The target is a cyclase from Thermococcaceae.

Target sequence: MKLVDLSMSLSKETPTYPGDPKVEIKPWASIGKDGYYMNALSFGEHSGTHVDAPAHFIKSGATIEEVPLERFMGNALVIDVSNLPPKAEITRGVLLDKLGGREVKDKIVLIYTGYSKKAKSEEWRGLSRDGAELLVELSIKAVGIDAPSIDHDFEAHKALLANKVLIFENLINLEKLIGKEFTFIAFPLKIKNGSGSPVRAVAILED

Starting antibody Fv, numbered sequentially along each chain: VH: QVQLQESGPGLVEPSGTLSLTCAVSGGPIIDGYLWTWVRQTPGTGLEWIGEIANNESTNYNPSLKSRVTISVDKSKNQFSLKLSSVIAADTAAYYCARGHARQLYIDYWGQGTLVTVSS VL: DIQMTQSPSSLSASVGDRVSITCRASQNIYENLNWYQQKPGKAPKLLINAASDLQSGVPSRVSGSGSGTDFTLTISSLQSEDFATYYCQQSRNRLYTFGQGTKVEIK

Here is the predicted structure of the unmutated complex.
């Protein structure tokens, strides 16, 4: 059994989506002064590597603590779209081609765009609405991406979350998983009435 | 209640720089909104110029991007517009406003200020 | 670049009339359309976001409908305070464009 960490560090340097709360980590206590070490944390529910609950975009959608635990884990695979032309959307046709007839019902589909390997980029490939609708049609359990957002215009967000397909964003190290089947696990904090949560996302590889 | 008020010179010479400031009251500028500039002329109507977020990221109208700078002064609870190399077509009423970061509507507007580009 | 075309450019109506203003996008914008009212010498006022979501304090006689490329603002029974210019605005991909406006005048 091997674990691959799919999570970025959560720090004051963690980039935030425009309009979202910044990540703050403030010293609270130190061993030398107080006899224990502790920080006080402040961050938006969609900071760093995180999961979106339906409530993020869907009126009356499930909040993060209402989502059944089994939705945050399962058999997973990576699809590699890093070779697409710049600014190309991840469309229904692209997904059909990259899936190659593989069975994905009840699986977690992780999209590798290559964004996580780039320094200080503002550009990433987003999932189109018709691509999101295909994933819903295929009855996937959840989708993830190695970029700050699954899309640019929120239409994929709405399509996925309206159908209770969870979205994991800001994943890293997905290139290490191309061509492999593995178990994905990423539980949220149990935030009452939350729209999402940072997660510690991991892949479990069996020998 | 959030209120916005534009200030700055009403007259700018051609080739000069249009410079406006928006004072925000009734709420902190560091909240989760997009702080926005829009202009209006009788001939061209309403034209979005650009916006700045709490993380200081900017998004500009592509037709103006090469001449526009929007910035924020968090200590004064203000944001500003600079439009360089102005021409007569830049004569307009300029509004500062507050935009929603997800639904991208503009709910609170300043009263507007007329800026004239003339020699 | 997404162009917004409003129709008509102006209309004359009486108090109590039903009026409709259309807005057409050059590309699919889904439900990403907002409506504003502007009176002379005043800033625009948001009436409707997301094609049909009425803002707080806006009377129920005002409604919006449509998706994709074709949108309509309707005032079911025109009142004296409704004489103004109306603008649609799209925001798909965080690029904002306004329609040219529709002036609603008293007959």
């Amino acid at each position: 059994m091997k674990l691959v960490d799919l999570s970025m560090s959560l720090s004051k340097e963690t980039p935030t989506y425009p309009g979202d709360p910044k990540v703050e980590i403030k010293p609270w206590a130190s061993i030398g002064k107080d006899g224990y070490y502790m920080n006080a944390l402040s961050f938006g529910e969609h900071s760093g590597t995180h999961v979106d609950a339906p409530a993020h975009f869907i009126k009356s959608g499930a909040t993060i603590e209402e989502v059944p635990l089994e939705r945050f884990m399962g058999n997973a695979l990576v699809i590699d779209v890093s070779n697409l032309p710049p600014k190309a959307e991840i469309t229904r046709g692209v997904l059909l081609d990259k899936l190659g007839g593989r069975e994905v019902k009840d699986k977690i589909v992780l999209i590798y765009t290559g964004y996580s390997k780039k320094a200080k980029s503002e550009e990433w490939r987003g999932l189109s609405r018709d691509g999101a609708e295909l994933l819903v049609e295929l009855s996937i359990k959840a989708v993830g991406i190695d970029a700050p957002s699954i899309d640019h215009d929120f239409e994929a967000h709405k399509a996925l979350l309206a159908n209770k397909v969870l979205i994991f964003e800001n994943l890293i190290n997905l290139e290490k998983l191309i061509g492999k089947e593995f178990t994905f696990i990423a539980f949220p904090l149990k935030i009452k009435n939350g729209s999402g949560s940072p997660v510690r996302a991991v892949a479990i590889l069996e020998d | 209640q959030v209120q916005l008020q534009e200030s700055g010179p009403g007259l700018v010479e051609p080739s000069g720089t249009l410079s406006l400031t928006c004072a925000v009251s009734g709420g902190p500028i560091i909240d989760g909104y997009l702080w926005t500039w829009v202009r209006q002329t009788p001939g061209t109507g309403l034209e979005w110029i650009g916006e700045i977020a709490n993380n200081e990221s900017t998004n500009y109208n592509p037709s103006l991007k090469s001449r526009v700078t929007i910035s924020v002064d968090k200590s004064k609870n203000q944001f500003s517009l600079k439009l360089s190399s102005v021409i007569a077509a830049d004569t307009a009423a300029y509004y500062c406003a507050r935009g929603h970061a997800r639904q991208l509507y503009i709910d609170y507007w300043g009263q507007g200020t007329l800026v004239t580009v003339s020699s | 670049d997404i162009q917004m075309t409003q129709s008509p450019s102006s209309l004359s109506a009486s108090v109590g009339d039903r009026v409709s203003i259309t807005c057409r996008a050059s590309q699919n914008i889904y439900e990403n359309l907002n409506w504003y009212q502007q009176k002379p010498g005043k800033a625009p006022k948001l009436l409707i976001n997301a094609a049909s979501d009425l803002q707080s304090g806006v009377p129920s006689r005002v409604s919006g409908s449509g998706s994709g490329t074709d949108f309509t603002l309707t005032i079911s029974s025109l009142q004296s305070e409704d004489f103004a210019t109306y603008y649609c605005q799209q925001s798909r991909n965080r690029l904002y464009t306004f329609g040219q406006g529709t002036k609603v005048e008293i007959k």

All structures and binding effects described here were predicted by computation, and none was measured in a laboratory.

The first variant, heavy N55D/R102L with light N32L/R94Y, had much lower predicted affinity than the starting design, which remained the reference. In that reference, heavy Arg102 in CDR-H3 lay against the target's Tyr17, Phe57 and Phe154 and formed a salt bridge with its Asp20. Leucine can pack against rings but cannot pair with an acid. Heavy Asn55 had hydrogen-bonded to the target's Thr16 backbone and light Asn32 to its Glu155, while light Arg94 had rested on its Pro18. The variant could not be placed reliably, and no single replacement could be blamed.

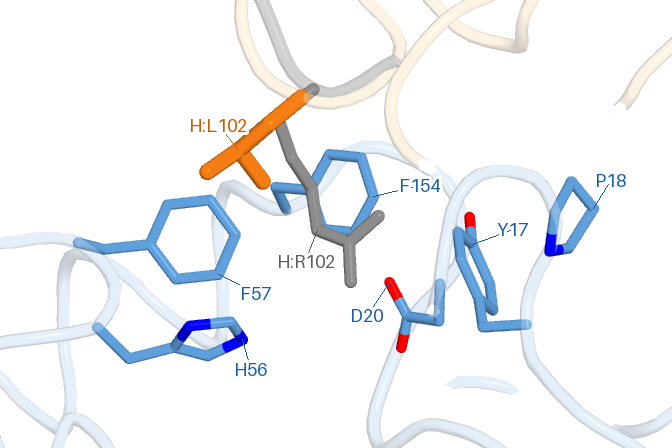
Heavy R102L is overlaid on the reference pose near target Tyr17, Asp20, Phe57 and Phe154, with the old side chain gray, the new one orange and target residues blue. Here and below, any dashes link polar atoms that lie close in one sampled model; the description keeps to bonds found in a majority of the models.

Heavy N54Q with light Y30E/N32H/N93Y also lowered predicted affinity sharply. Heavy Asn54 in CDR-H2 had hydrogen-bonded to the target backbone at Gly19 and Asp20, a geometry that the longer glutamine might miss. Light Tyr30 in CDR-L1 had packed against the target's Arg129 and Glu155, so glutamate there risked repulsion from the latter. Light Asn32 and its hydrogen bond were altered too, as was the peripheral light Asn93. No dependable pose emerged to test these explanations.

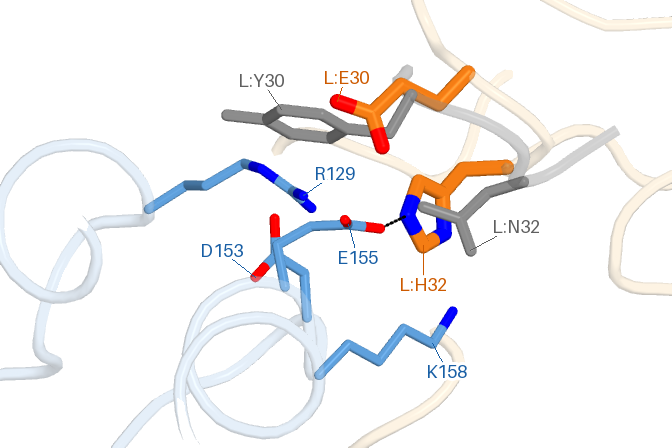
Light Y30E/N32H is shown with target Arg129, Asp153, Glu155 and Lys158.

With heavy A101T alone, predicted affinity was higher, and this variant became the reference. The alanine in CDR-H3 had only grazed the target's Pro18 and Gly19. Threonine kept those light contacts and also brushed the target's Tyr17 and Phe154. The slightly larger side chain may have filled the space better, although it formed no firm new interaction.

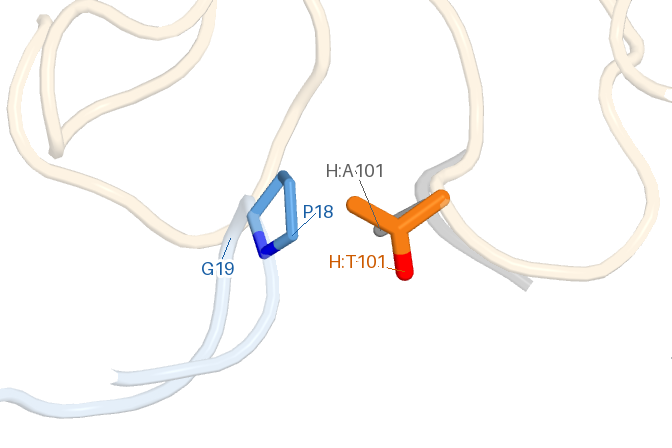
Heavy A101T is shown beside target Pro18 and Gly19.

Pairing heavy N55F with light Y30I gave far lower predicted affinity and no trustworthy pose. Phenylalanine has no polar side-chain group to stand in for heavy Asn55 at the target's Thr16 backbone. Isoleucine lacks the broad ring that light Tyr30 had laid against the target's Arg129 and Glu155. Either loss could have mattered.

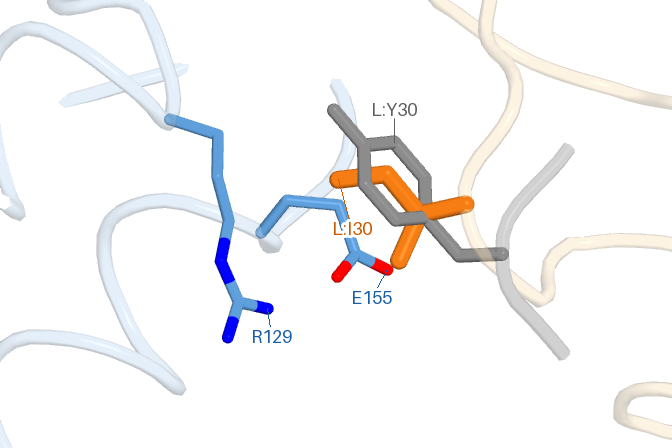
Light Y30I is shown with target Arg129 and Glu155.

Predicted affinity was again much lower for light Y30Q/N32Q. Light Gln30 still packed against the target's Glu155 but had lost the tyrosine's contact with its Arg129. Light Gln32 leaned on the target's Asp153 instead of hydrogen-bonding to its Glu155. Keeping the amide while lengthening the side chain thus failed to preserve the bond, though the two replacements could not be judged separately.

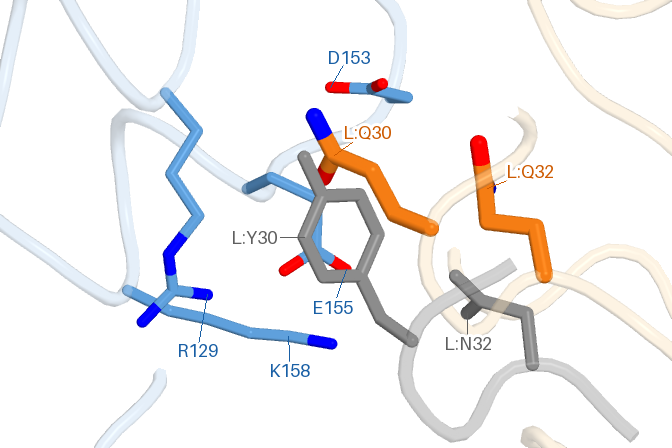
Light Y30Q/N32Q is shown among target Arg129, Asp153, Glu155 and Lys158.

Heavy G32H/N55H with light R92N/R94V fell far below the reference in predicted affinity. Light Arg92 in CDR-L3 had formed a salt bridge with the target's Asp153, which neutral asparagine cannot do. The histidines put rings where heavy Gly32 had skimmed the target's Gly19 and heavy Asn55 had bonded to its Thr16 backbone. Light Arg94 had been only a marginal contact in this reference. Lost charge pairing and crowding were both plausible, but the variant's pose was too uncertain to tell.

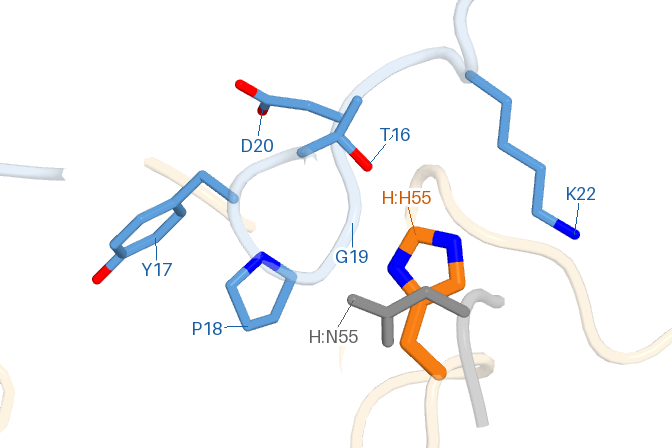
Heavy N55H is shown beside the target loop from Thr16 to Asp20, with Lys22.

A large drop in predicted affinity followed heavy S57T/R102D with light Y30N/R94H. Aspartate reversed the charge of heavy Arg102, offering an acid to the target's acidic Asp20, and was probably too short to cover its Tyr17 and Phe154. The ring of light Tyr30 was removed as well, whereas heavy Ser57 and light Arg94 had hardly met the target. No reliable binding arrangement was found.

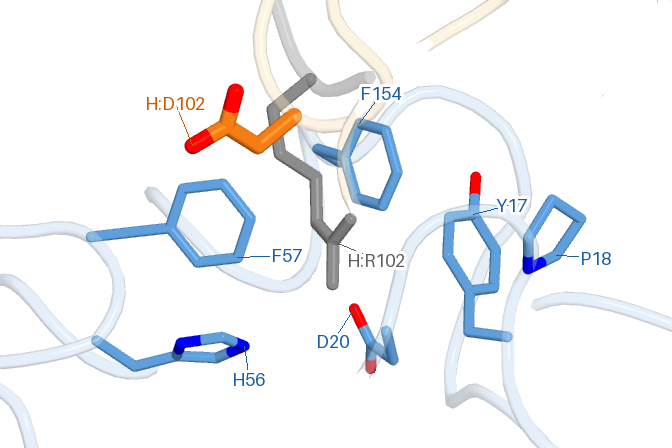
Heavy R102D is overlaid on the reference pose near target Tyr17, Asp20, Phe57 and Phe154.

Light N93G/R94A raised predicted affinity, and both replacements were carried into the new reference. In CDR-L3, light Asn93 had made only glancing contact with the target's Asp153, and light Arg94 with its Tyr17 and Pro18. Neither glycine nor alanine touched the target consistently, so new contacts did not explain the gain. Trimming two little-used side chains may have let the loop settle more comfortably.

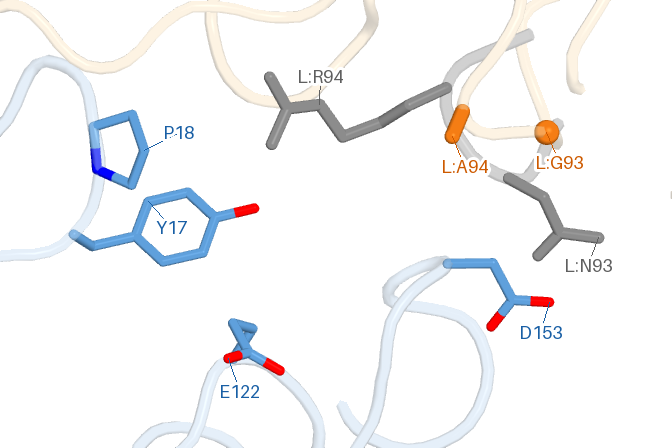
Light N93G/R94A is shown with target Tyr17, Pro18, Glu122 and Asp153.

For heavy R102K with light R92S, predicted affinity was far lower, and the pose was unresolved. Lysine kept the charge that had paired heavy Arg102 with the target's Asp20, but lacked the flat guanidinium group that suits aromatic neighbors. Serine gave up both the packing and the salt bridge of light Arg92 at the target's Asp153. The variant therefore did not reveal whether lysine alone would be tolerated.

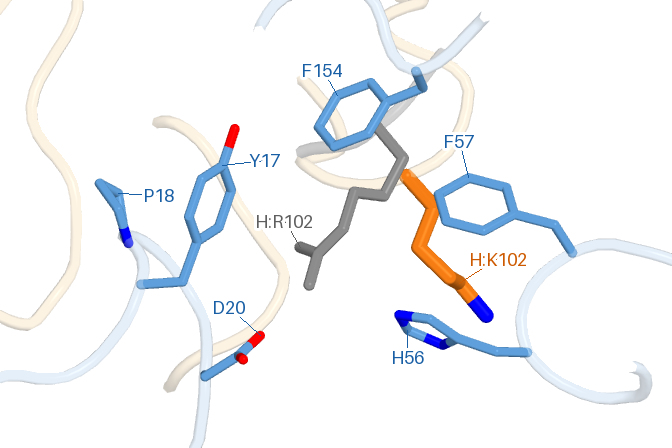
Heavy R102K is overlaid on the reference pose near target Tyr17, Asp20, Phe57 and Phe154.

On its own, light R92N was enough to make predicted affinity much lower and leave no credible pose. Asparagine is shorter than arginine and uncharged, so it could not reproduce the salt bridge to the target's Asp153. This suggested that light Arg92 was an anchor, and that its loss could also have accounted for the earlier declines in variants that replaced it.

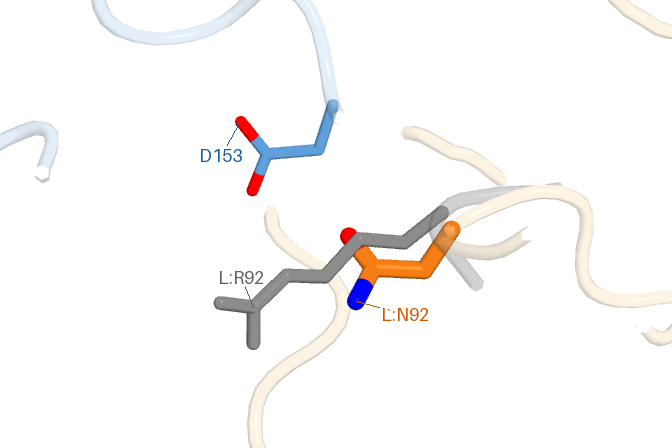
Light R92N is overlaid on the reference pose beside target Asp153.

The combination of heavy A53S/R102Y/Y105A and light N32K had much lower predicted affinity. Tyrosine at heavy 102 offered a ring to the target's aromatic residues but no charge for its Asp20. Serine added polarity where heavy Ala53 had packed on the target's Pro18, and lysine replaced the hydrogen-bonding light Asn32. Heavy Tyr105 had made no lasting target contact. Without a reliable pose, these effects could not be disentangled.

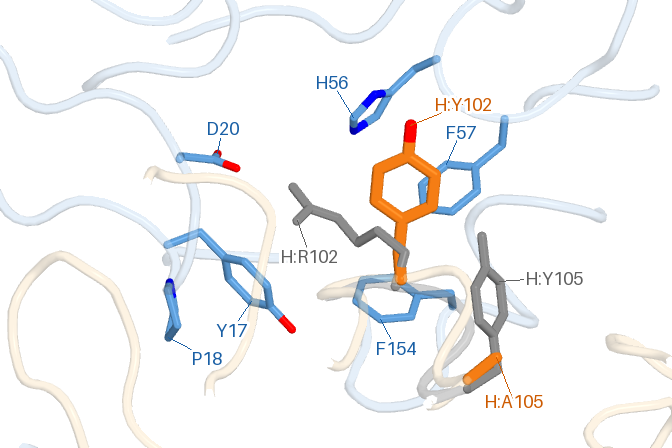
Heavy R102Y/Y105A is overlaid on the reference pose with target Tyr17, Asp20, Phe57 and Phe154.

Heavy T101S with light N32K likewise left predicted affinity far lower. Yet light Lys32 packed against the target's Asp153 and Glu155, hydrogen-bonded to the backbone of the former and made a salt bridge with the latter. It also came near the target's like-charged Lys158, while heavy Ser101 lost the threonine's faint contact with the target's Tyr17. These drawbacks did not clearly explain so large a decline.

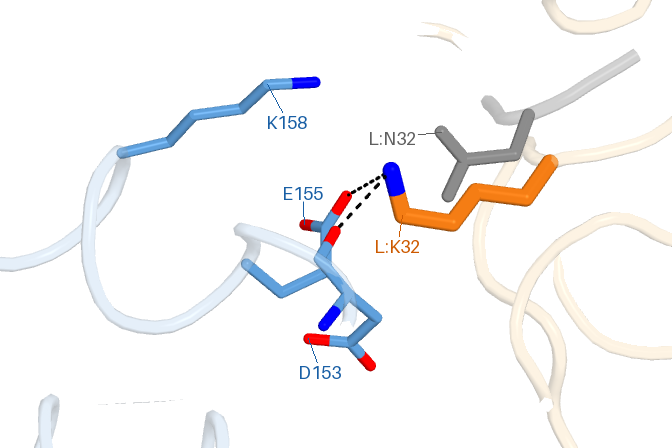
Light N32K is shown with target Asp153, Glu155 and Lys158.

Predicted affinity fell steeply with heavy N54S/T101R/R102Y and light R92I, and the complex could not be modelled with confidence. Both arginines that had paired with the target's Asp20 and Asp153 were gone, and moving arginine to heavy 101 did not rescue the variant. Serine may also have been too short to reach the target backbone as heavy Asn54 had.

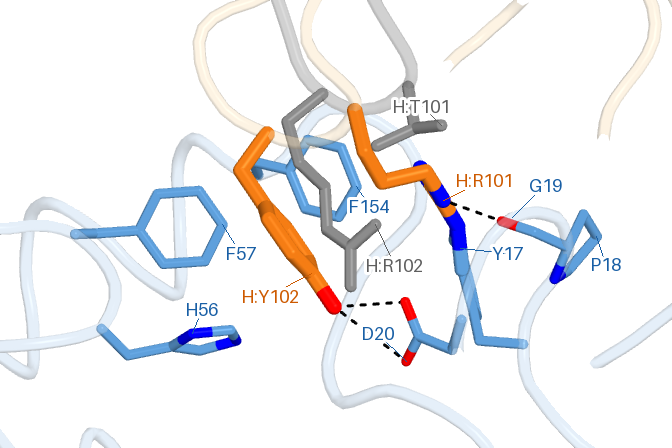
Heavy T101R/R102Y is shown with target Tyr17, Pro18, Gly19, Asp20 and Phe154.

Heavy H100N/R102Y/Q103I with light G93N produced much lower predicted affinity and another uncertain pose. Of the replaced residues, only heavy Arg102 had been in steady contact with the target. Losing its salt bridge to the target's Asp20 was the simplest explanation, although the other replacements could have reshaped the loops.

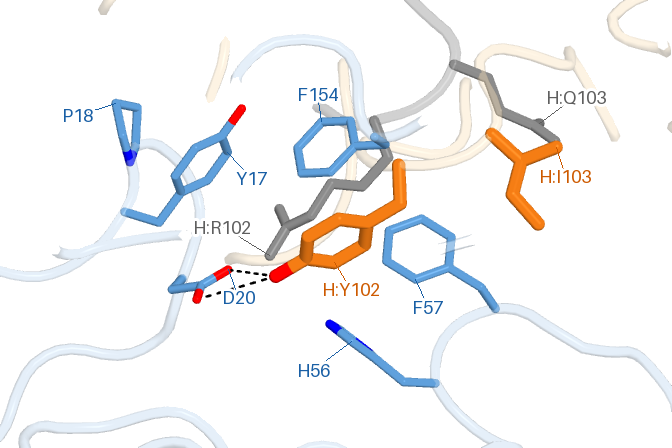
Heavy R102Y/Q103I is shown with target Tyr17, Asp20, Phe57 and Phe154.

Heavy P28S/T101S/Y105L with light N32K gave higher predicted affinity and became the reference. Light Lys32 made the same contacts as in the earlier variant pairing it with heavy T101S, but heavy Ser101 now hydrogen-bonded to the target's Pro18 backbone. Heavy Leu34 gained packing on that proline, and heavy Asn55 added a hydrogen bond to the target's Thr16. Light Tyr30 and Arg92 lost their packing on the target's Arg129 and Asp153, respectively, though the arginine's salt bridge survived. Heavy P28S/Y105L was all that separated this variant from that much poorer one. Neither position contacted the target steadily, so one or both replacements probably acted indirectly, perhaps through loop shape.

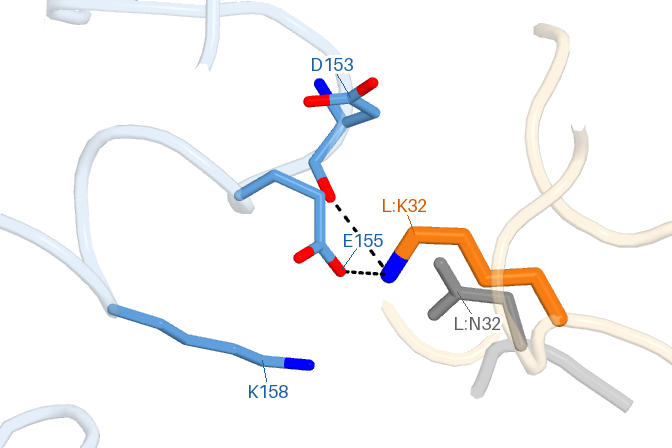
Light N32K is shown beside target Asp153, Glu155 and Lys158.

That variant was the best overall, with a confidently modelled interface and far higher predicted affinity than the starting design. Relative to the start, it carried heavy P28S/A101S/Y105L and light N32K/N93G/R94A.

Final sequence: VH: QVQLQESGPGLVEPSGTLSLTCAVSGGSIIDGYLWTWVRQTPGTGLEWIGEIANNESTNYNPSLKSRVTISVDKSKNQFSLKLSSVIAADTAAYYCARGHSRQLLIDYWGQGTLVTVSS VL: DIQMTQSPSSLSASVGDRVSITCRASQNIYEKLNWYQQKPGKAPKLLINAASDLQSGVPSRVSGSGSGTDFTLTISSLQSEDFATYYCQQSRGALYTFGQGTKVEIK

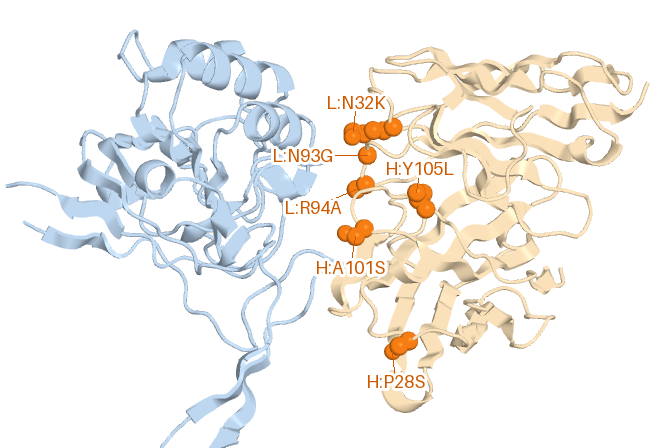
The whole final complex is shown with the target pale blue, the binder pale orange and side chains that differ from the start as orange spheres.

The predictions favored a binder that met the target's acids with long, positively charged side chains. Light Arg92 at the target's Asp153 had the most direct support. Heavy Arg102, pairing with the target's Asp20 and packing on its Tyr17 and Phe154, also appeared central, although it was never replaced alone. At the target's Glu155, the predictions favored keeping the ring of light Tyr30, with either asparagine or lysine at light 32. Lysine was favored only together with heavy P28S/T101S/Y105L.

Along the target loop from Thr16 to Asp20, the favored partners were compact polar side chains that could bond to backbone: heavy Asn54 and Asn55, with serine or threonine at heavy 101 depending on context. Heavy Ala53 and Leu34 supplied nonpolar packing on the target's Pro18, while light 93 and 94 did better with small residues. The predictions argued against removing either anchoring arginine, against variants that altered the CDR-H2 asparagines or light Tyr30, and against assuming that an added salt bridge would be enough to improve a design.